Changing the interface of a nanobody against an Enterobacterales toxin

The starting design was a 114-residue nanobody (VHH) that lay across a partly helical surface of its target, a toxin from Enterobacterales, and touched it with all three CDR loops. The structures and binding effects described here are plausible estimates from computer modelling, and none was measured.

Target sequence: MYKLSGKAVEDFRGIYDYTLGKFGEEQADRYTDSLGIFLDTLSQMPEIGQDYDAIPEVKKIAFRFHTVYYVIRVDDILIARILHQLMEPRRHW

Starting nanobody sequence: QVQLVETGGGLVQPGGSLRLSCTASGFIFSDDLMTWYRQAPGKQRELVAVIIPSTGRTNYTDSVRGRFTISRDNTKNMVYLQMNSLKPEDTAVYYCNVASEPSWGQGTQVTVSS

Residues are numbered sequentially along each chain, without an antibody numbering scheme. In CDR1, binder Phe29 rested against target Arg64, while Asp31 touched target Ala62 and hydrogen-bonded to the Arg64 backbone. Binder Leu33, framework Leu47 and the CDR2 residues Val50, Ile52 and Asn59 together covered a largely hydrophobic patch made of target Phe38, Gln44, Met45, Ile48 and Ile61. Binder Arg57 hydrogen-bonded to the target backbone from Glu47 to Gly49.

In CDR3, binder Ala99 and Pro102 met the target's helical Thr41 and Ile37, respectively. Binder Ser100 lay against target Phe63 and hydrogen-bonded to Ser34 and Arg64, and binder Glu101 formed a salt bridge with that same arginine. Each variant was built on the current lead, initially this design, and compared with it.

After R57V in CDR2, predicted affinity for the target was essentially unchanged. The binder's arginine had hydrogen-bonded to the backbone of target Glu47, Ile48 and Gly49 while lying against Ile48. Valine kept only the nonpolar contact with Ile48. The hydrogen bonds may have been worth little overall, since a flexible, charged side chain must give up water and mobility to form them. The change was not carried forward.

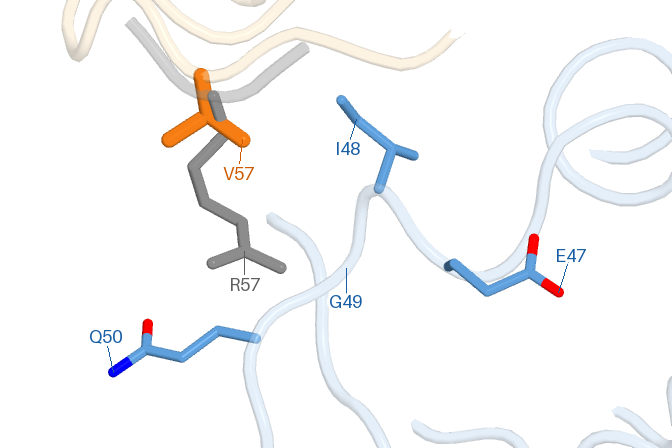
R57V beside target Glu47, Ile48, Gly49 and Gln50, with the old side chain in gray, the new one in orange and the target's residues in blue. Dashes in these pictures mark polar contacts in a single prediction; the text goes by what most predictions agree on, which may be fewer bonds.

Carrying D31G/T35S in CDR1, the binder was predicted to hold the target more weakly than the current lead did. Glycine at 31 only grazed target Ala62 and lacked the aspartate's hydrogen bond to the Arg64 backbone. Binder Thr35 had brushed target Thr41, whereas serine made no consistent contact. The Glu101 salt bridge also disappeared, although binder Phe29 reached target Phe65 and Ala99 reached Phe38. Removing the side chain at 31 was a plausible cause, but the two changes were not separated, and both were dropped.

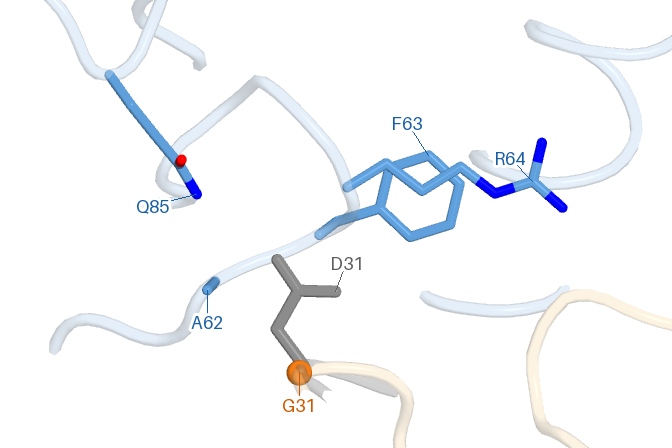
D31G with target Ala62, Phe63, Arg64 and Gln85.

The binder was next changed by P102E in CDR3, and the model predicted enhanced binding. Glutamate lay against target Ile37 as proline had, something the methylene groups of its side chain allow despite its charged tip. Nearby, the backbone of binder Ala99 gained a hydrogen bond to target Thr41, while Glu101 lost its salt bridge with Arg64. Removing proline's ring may have let the loop settle better against the helix. This variant became the current lead.

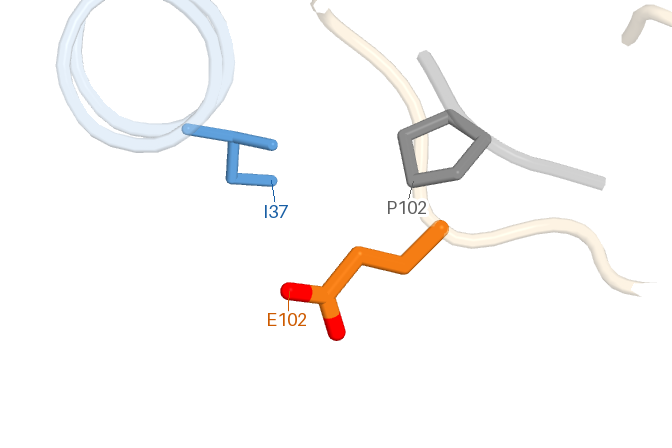
P102E next to target Ile37.

Variant S100T showed a computed loss in affinity. Threonine touched target Ser34 and Phe63 just as the binder's serine had, and binder Ala99 added a contact with target Phe38, so the contacts did not explain the loss. Threonine carries an extra methyl group on its beta carbon, which may have been awkward so close to the target. Ser100 was kept.

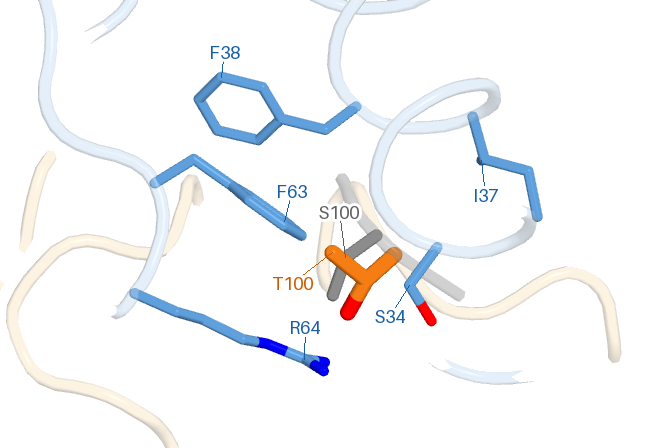
S100T among target Ser34, Ile37, Phe38, Phe63 and Arg64.

With L33K/E102I installed, the nanobody was expected to be a far inferior binder. In the current lead, Leu33 lay against target Phe38 and Ile48, and Glu102 against Ile37. The variant could not be placed on the target with any confidence, so its contacts were unknown. Putting a charged lysine against two hydrophobic side chains would be costly and seemed the likelier cause, though the isoleucine could have contributed. Neither change was retained.

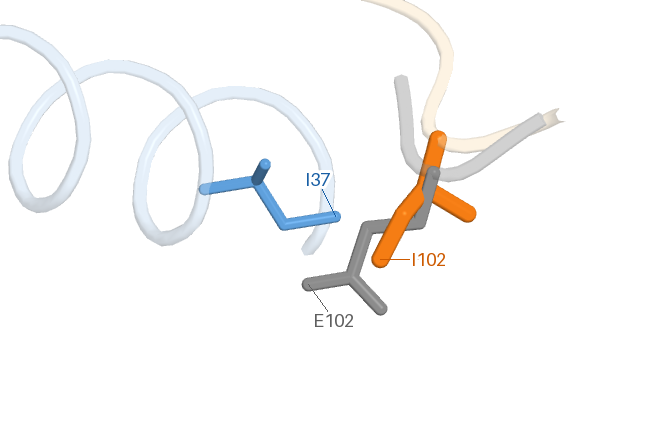
E102I near target Ile37, with the variant laid onto the earlier design's pose.

Modelled affinity after A99M/S100H in CDR3 was reduced. Binder Ala99 had both touched target Thr41 and hydrogen-bonded to it through the backbone, whereas methionine only skimmed Ser34 and Phe63. Histidine at 100 made a backbone hydrogen bond to target Ser34 but lacked serine's fit against Phe63. New contacts appeared elsewhere, from binder Phe29 to target Phe65, Asp32 to the Arg64 backbone and framework Tyr37 to Thr41. Two larger side chains may have displaced the loop from the helix, and the pair was set aside.

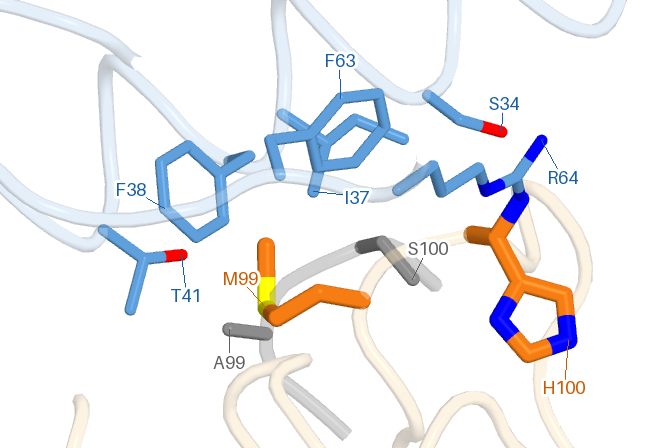
A99M/S100H with target Ser34, Ile37, Phe38, Thr41, Phe63 and Arg64.

Carrying E101F, the binder formed a weaker predicted interaction than the current lead. Binder Glu101, by now without its salt bridge, made only glancing contact with target Ile37, and phenylalanine did no more. The contacts offered no clear explanation, although an aromatic ring with nothing to bury itself against would have had little to contribute. Glutamate stayed.

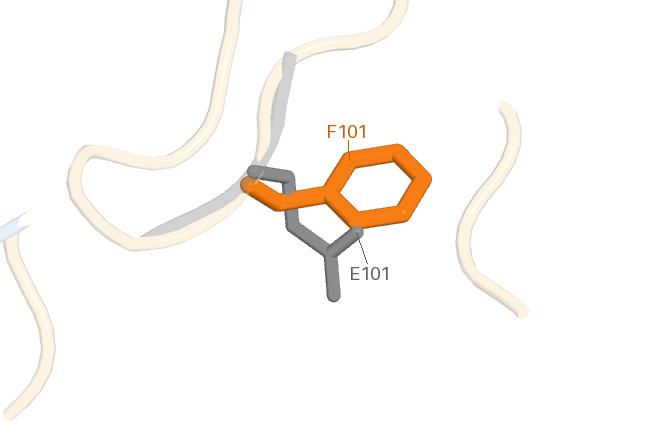
E101F, with no target residue close enough to be drawn.

The change A99P was predicted to impair binding. Proline still touched target Thr41, but the backbone hydrogen bond that binder Ala99 had made to it was gone. Proline has no amide hydrogen to donate and restricts the backbone, and either property could have accounted for this. Added contacts from binder Leu33 to target Thr41, Ile52 to Ile61 and Arg57 to the Glu47 backbone did not compensate, so alanine remained.

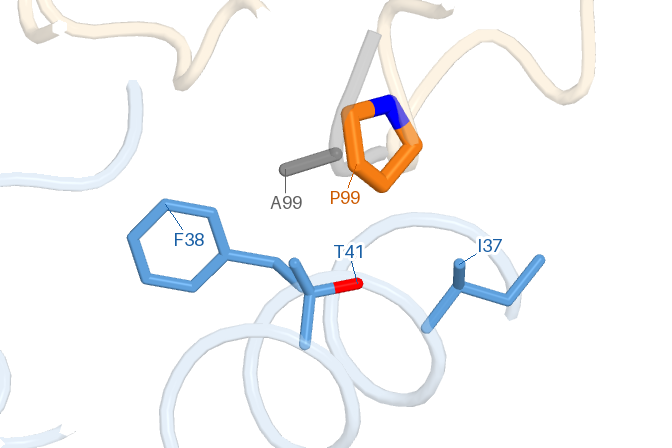
A99P facing target Ile37, Phe38 and Thr41.

Variant S100V gave a predicted loss in affinity. Valine preserved serine's contacts with target Ser34 and Phe63. Binder Asp32 even gained a salt bridge to target Arg64, while Ile52 touched Ile61 and Asn59 touched Met45. Threonine had retained a hydroxyl group and also fared worse, so the bulk or beta branching shared by the two replacements seemed a better explanation than polarity alone. The current lead again kept its serine.

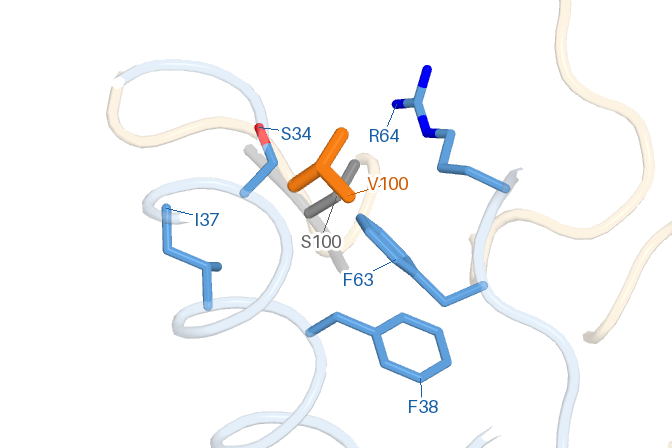
S100V among target Ser34, Ile37, Phe38, Phe63 and Arg64.

With F29W/T55N installed, the nanobody was predicted to be a superior binder. Binder Phe29 had rested against target Arg64, and the larger tryptophan reached both Arg64 and Phe65. A broad indole ring is well suited to lying against arginine and aromatic side chains. Position 55 in CDR2 made no lasting target contact as either threonine or asparagine. The contacts therefore pointed to tryptophan, although neither change was tried alone. Both entered the current lead.

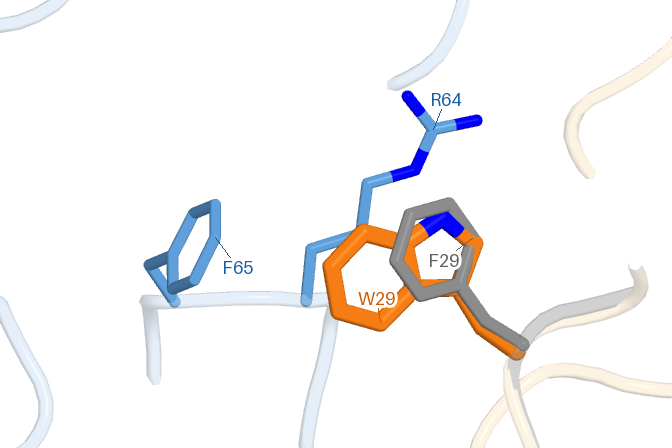
F29W beside target Arg64 and Phe65.

Predicted affinity after I52V/N59T in CDR2 was reduced. Valine at 52 touched target Ile48 as isoleucine had, with one carbon fewer. Binder Asn59 had only brushed target Met45, Glu47 and Ile48, whereas threonine pressed against all of them and hydrogen-bonded to Glu47. This richer set of contacts did not explain the outcome. The shorter valine may have covered the hydrophobic patch less well, or threonine may have brought costs of its own. Both were discarded.

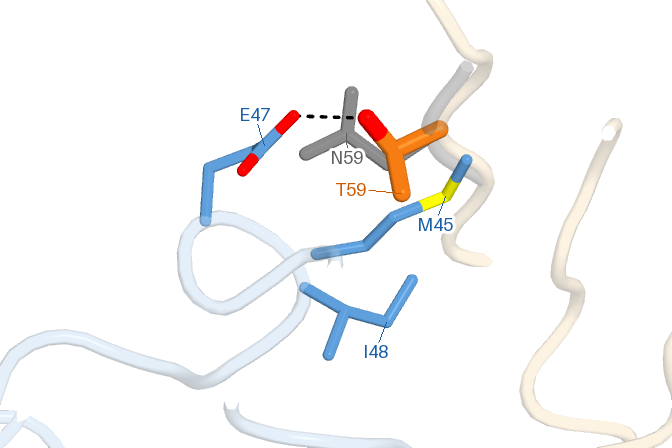
N59T with target Met45, Glu47 and Ile48.

Carrying V50P, the binder was computed to interact more weakly than the current lead. Proline kept valine's contacts with target Met45 and Ile48, and binder Leu33 gained one with Thr41. The cause may instead have lain within the nanobody, where this position normally belongs to a beta strand leading into CDR2, and proline tends to disrupt strand hydrogen bonding. Val50 was retained.

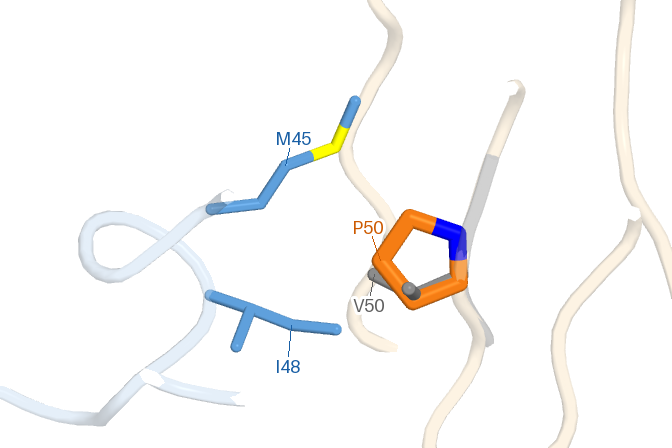
V50P against target Met45 and Ile48.

The binder was then changed by N59W/A99M, and a severe impairment of binding was predicted. In the current lead, Asn59 lightly touched target Met45, Glu47 and Ile48, while Ala99 fitted against Phe38 and Thr41 and hydrogen-bonded to the latter. The model found no reliable placement for the variant. Both changes added considerable bulk, and this was another unfavorable pair containing Met99, but the blame could not be assigned to either one. Neither was kept.

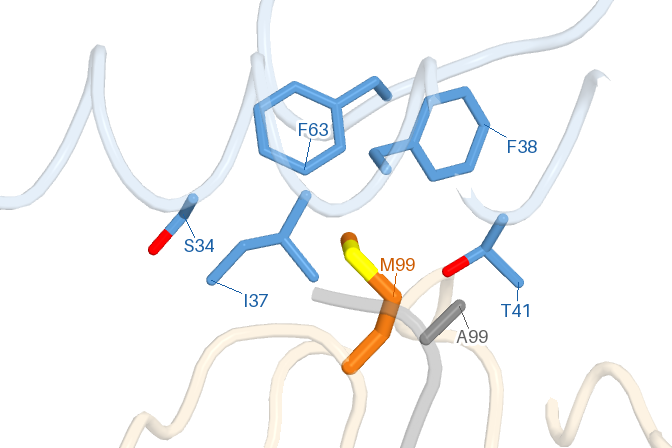
A99M with target Ser34, Ile37, Phe38, Thr41 and Phe63.

Variant D31N showed a modelled gain in affinity. In the current lead, binder Asp31 lay against target Ala62 alone. Asparagine extended this contact to Phe63 and Arg64 and hydrogen-bonded to the Arg64 backbone, as aspartate had in the starting design. The two side chains are nearly the same size, but a neutral amide can both donate and accept hydrogen bonds and is easier to bury, which probably suited this stretch of target backbone. The variant became the current lead.

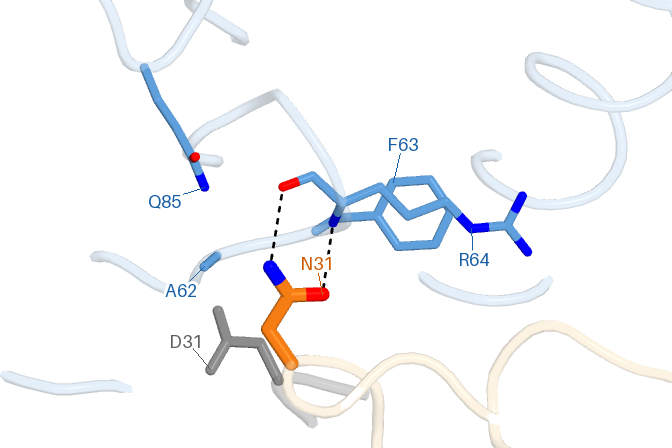
D31N beside target Ala62, Phe63, Arg64 and Gln85.

With W29S installed, the nanobody was expected to be an inferior binder. Tryptophan had covered target Arg64 and Phe65, whereas serine hardly reached Arg64 and lost Phe65 altogether. This supported the value of a large aromatic side chain at binder position 29, without establishing how much tryptophan added over phenylalanine. Trp29 stayed.

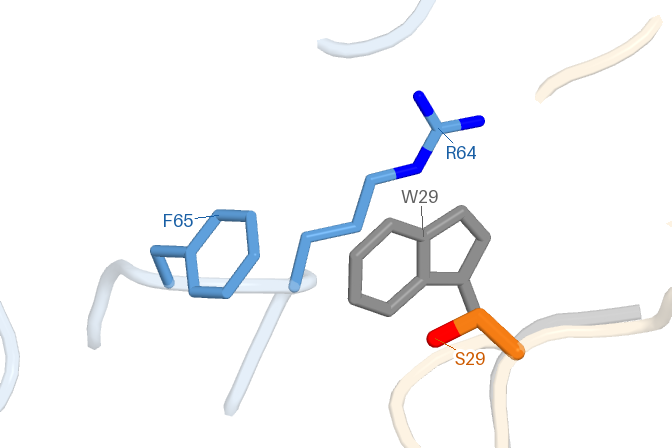
W29S beside target Arg64 and Phe65.

Computed affinity after P53L in CDR2 was improved. Neither proline nor leucine made steady contact with the target, and the only difference elsewhere was that binder Asn31 no longer lay against target Phe63. The contacts thus left the gain unexplained, though an indirect effect on the shape or flexibility of CDR2 was possible. Leu53 was carried into the current lead.

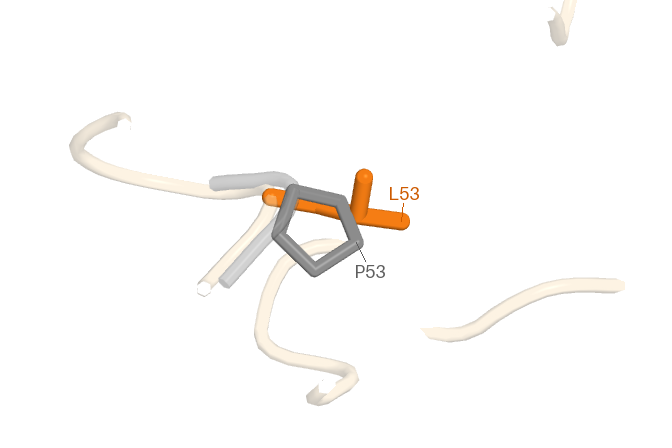
P53L, with no target residue near enough to be drawn.

Carrying W29S, now alongside Leu53, the binder was predicted to engage the target more weakly than the current lead. Once more, tryptophan's contacts with target Arg64 and Phe65 shrank to a faint touch on Arg64. Binder Asn31 gained contact with target Arg64, Leu33 with Ile48, and Tyr37 hydrogen-bonded to Gln44, but these apparently could not replace the ring. The change was not adopted.

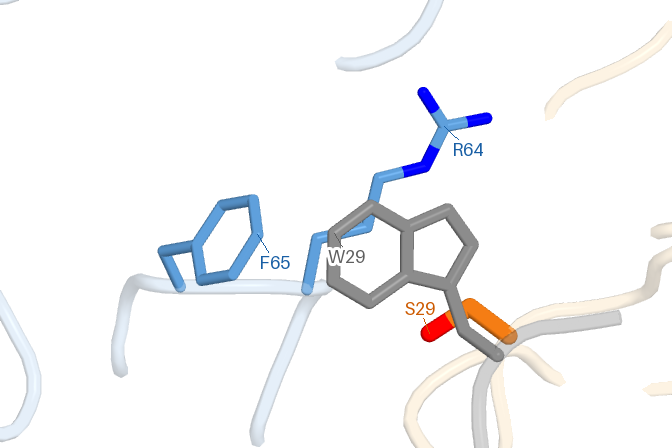
W29S in the Leu53 background, with target Arg64 and Phe65.

The best design overall carried F29W/D31N/P53L/T55N/P102E. It was predicted to bind far better than the starting design, and its interface was modelled with confidence.

Final nanobody sequence: QVQLVETGGGLVQPGGSLRLSCTASGFIWSNDLMTWYRQAPGKQRELVAVIILSNGRTNYTDSVRGRFTISRDNTKNMVYLQMNSLKPEDTAVYYCNVASEESWGQGTQVTVSS

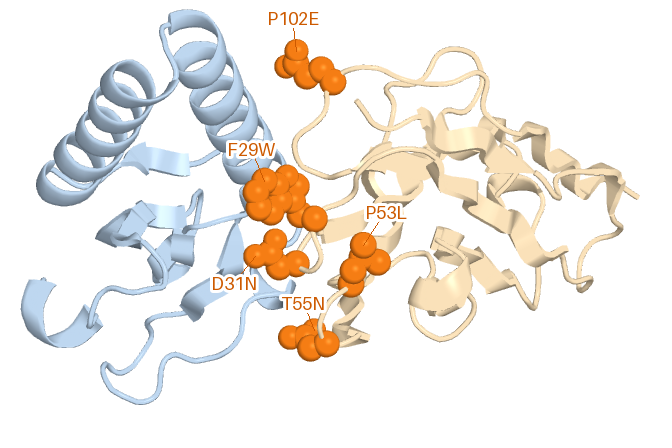
The whole final complex, with the target in pale blue, the binder in pale orange and the side chains that differ from the start as orange spheres.

For this target, the predictions favored a large aromatic side chain at binder position 29, covering target Arg64 and Phe65, and a neutral amide at 31, touching Ala62 and hydrogen-bonding to the Arg64 backbone. They favored keeping binder Leu33, Leu47, Val50 and Ile52 over the hydrophobic patch around target Phe38, Met45, Ile48 and Ile61, although Leu47 was never varied and Leu33 and Ile52 were changed only in pairs. Position 57 accepted either arginine or valine against target Ile48. Away from direct contact, leucine was preferred to proline at 53.

In CDR3, the predictions favored small residues, with Ala99 against target Phe38 and Thr41 and its backbone free to hydrogen-bond, and Ser100 against Ser34 and Phe63. Glutamate was preferred to proline at 102, beside target Ile37, and to phenylalanine at 101. The modelling argued against a small side chain at 29, proline at 50 or 99, and beta branching at 100. Less certainly, since these came from paired changes, it argued against glycine at 31, a positive charge at 33 and added bulk at 59 or 99.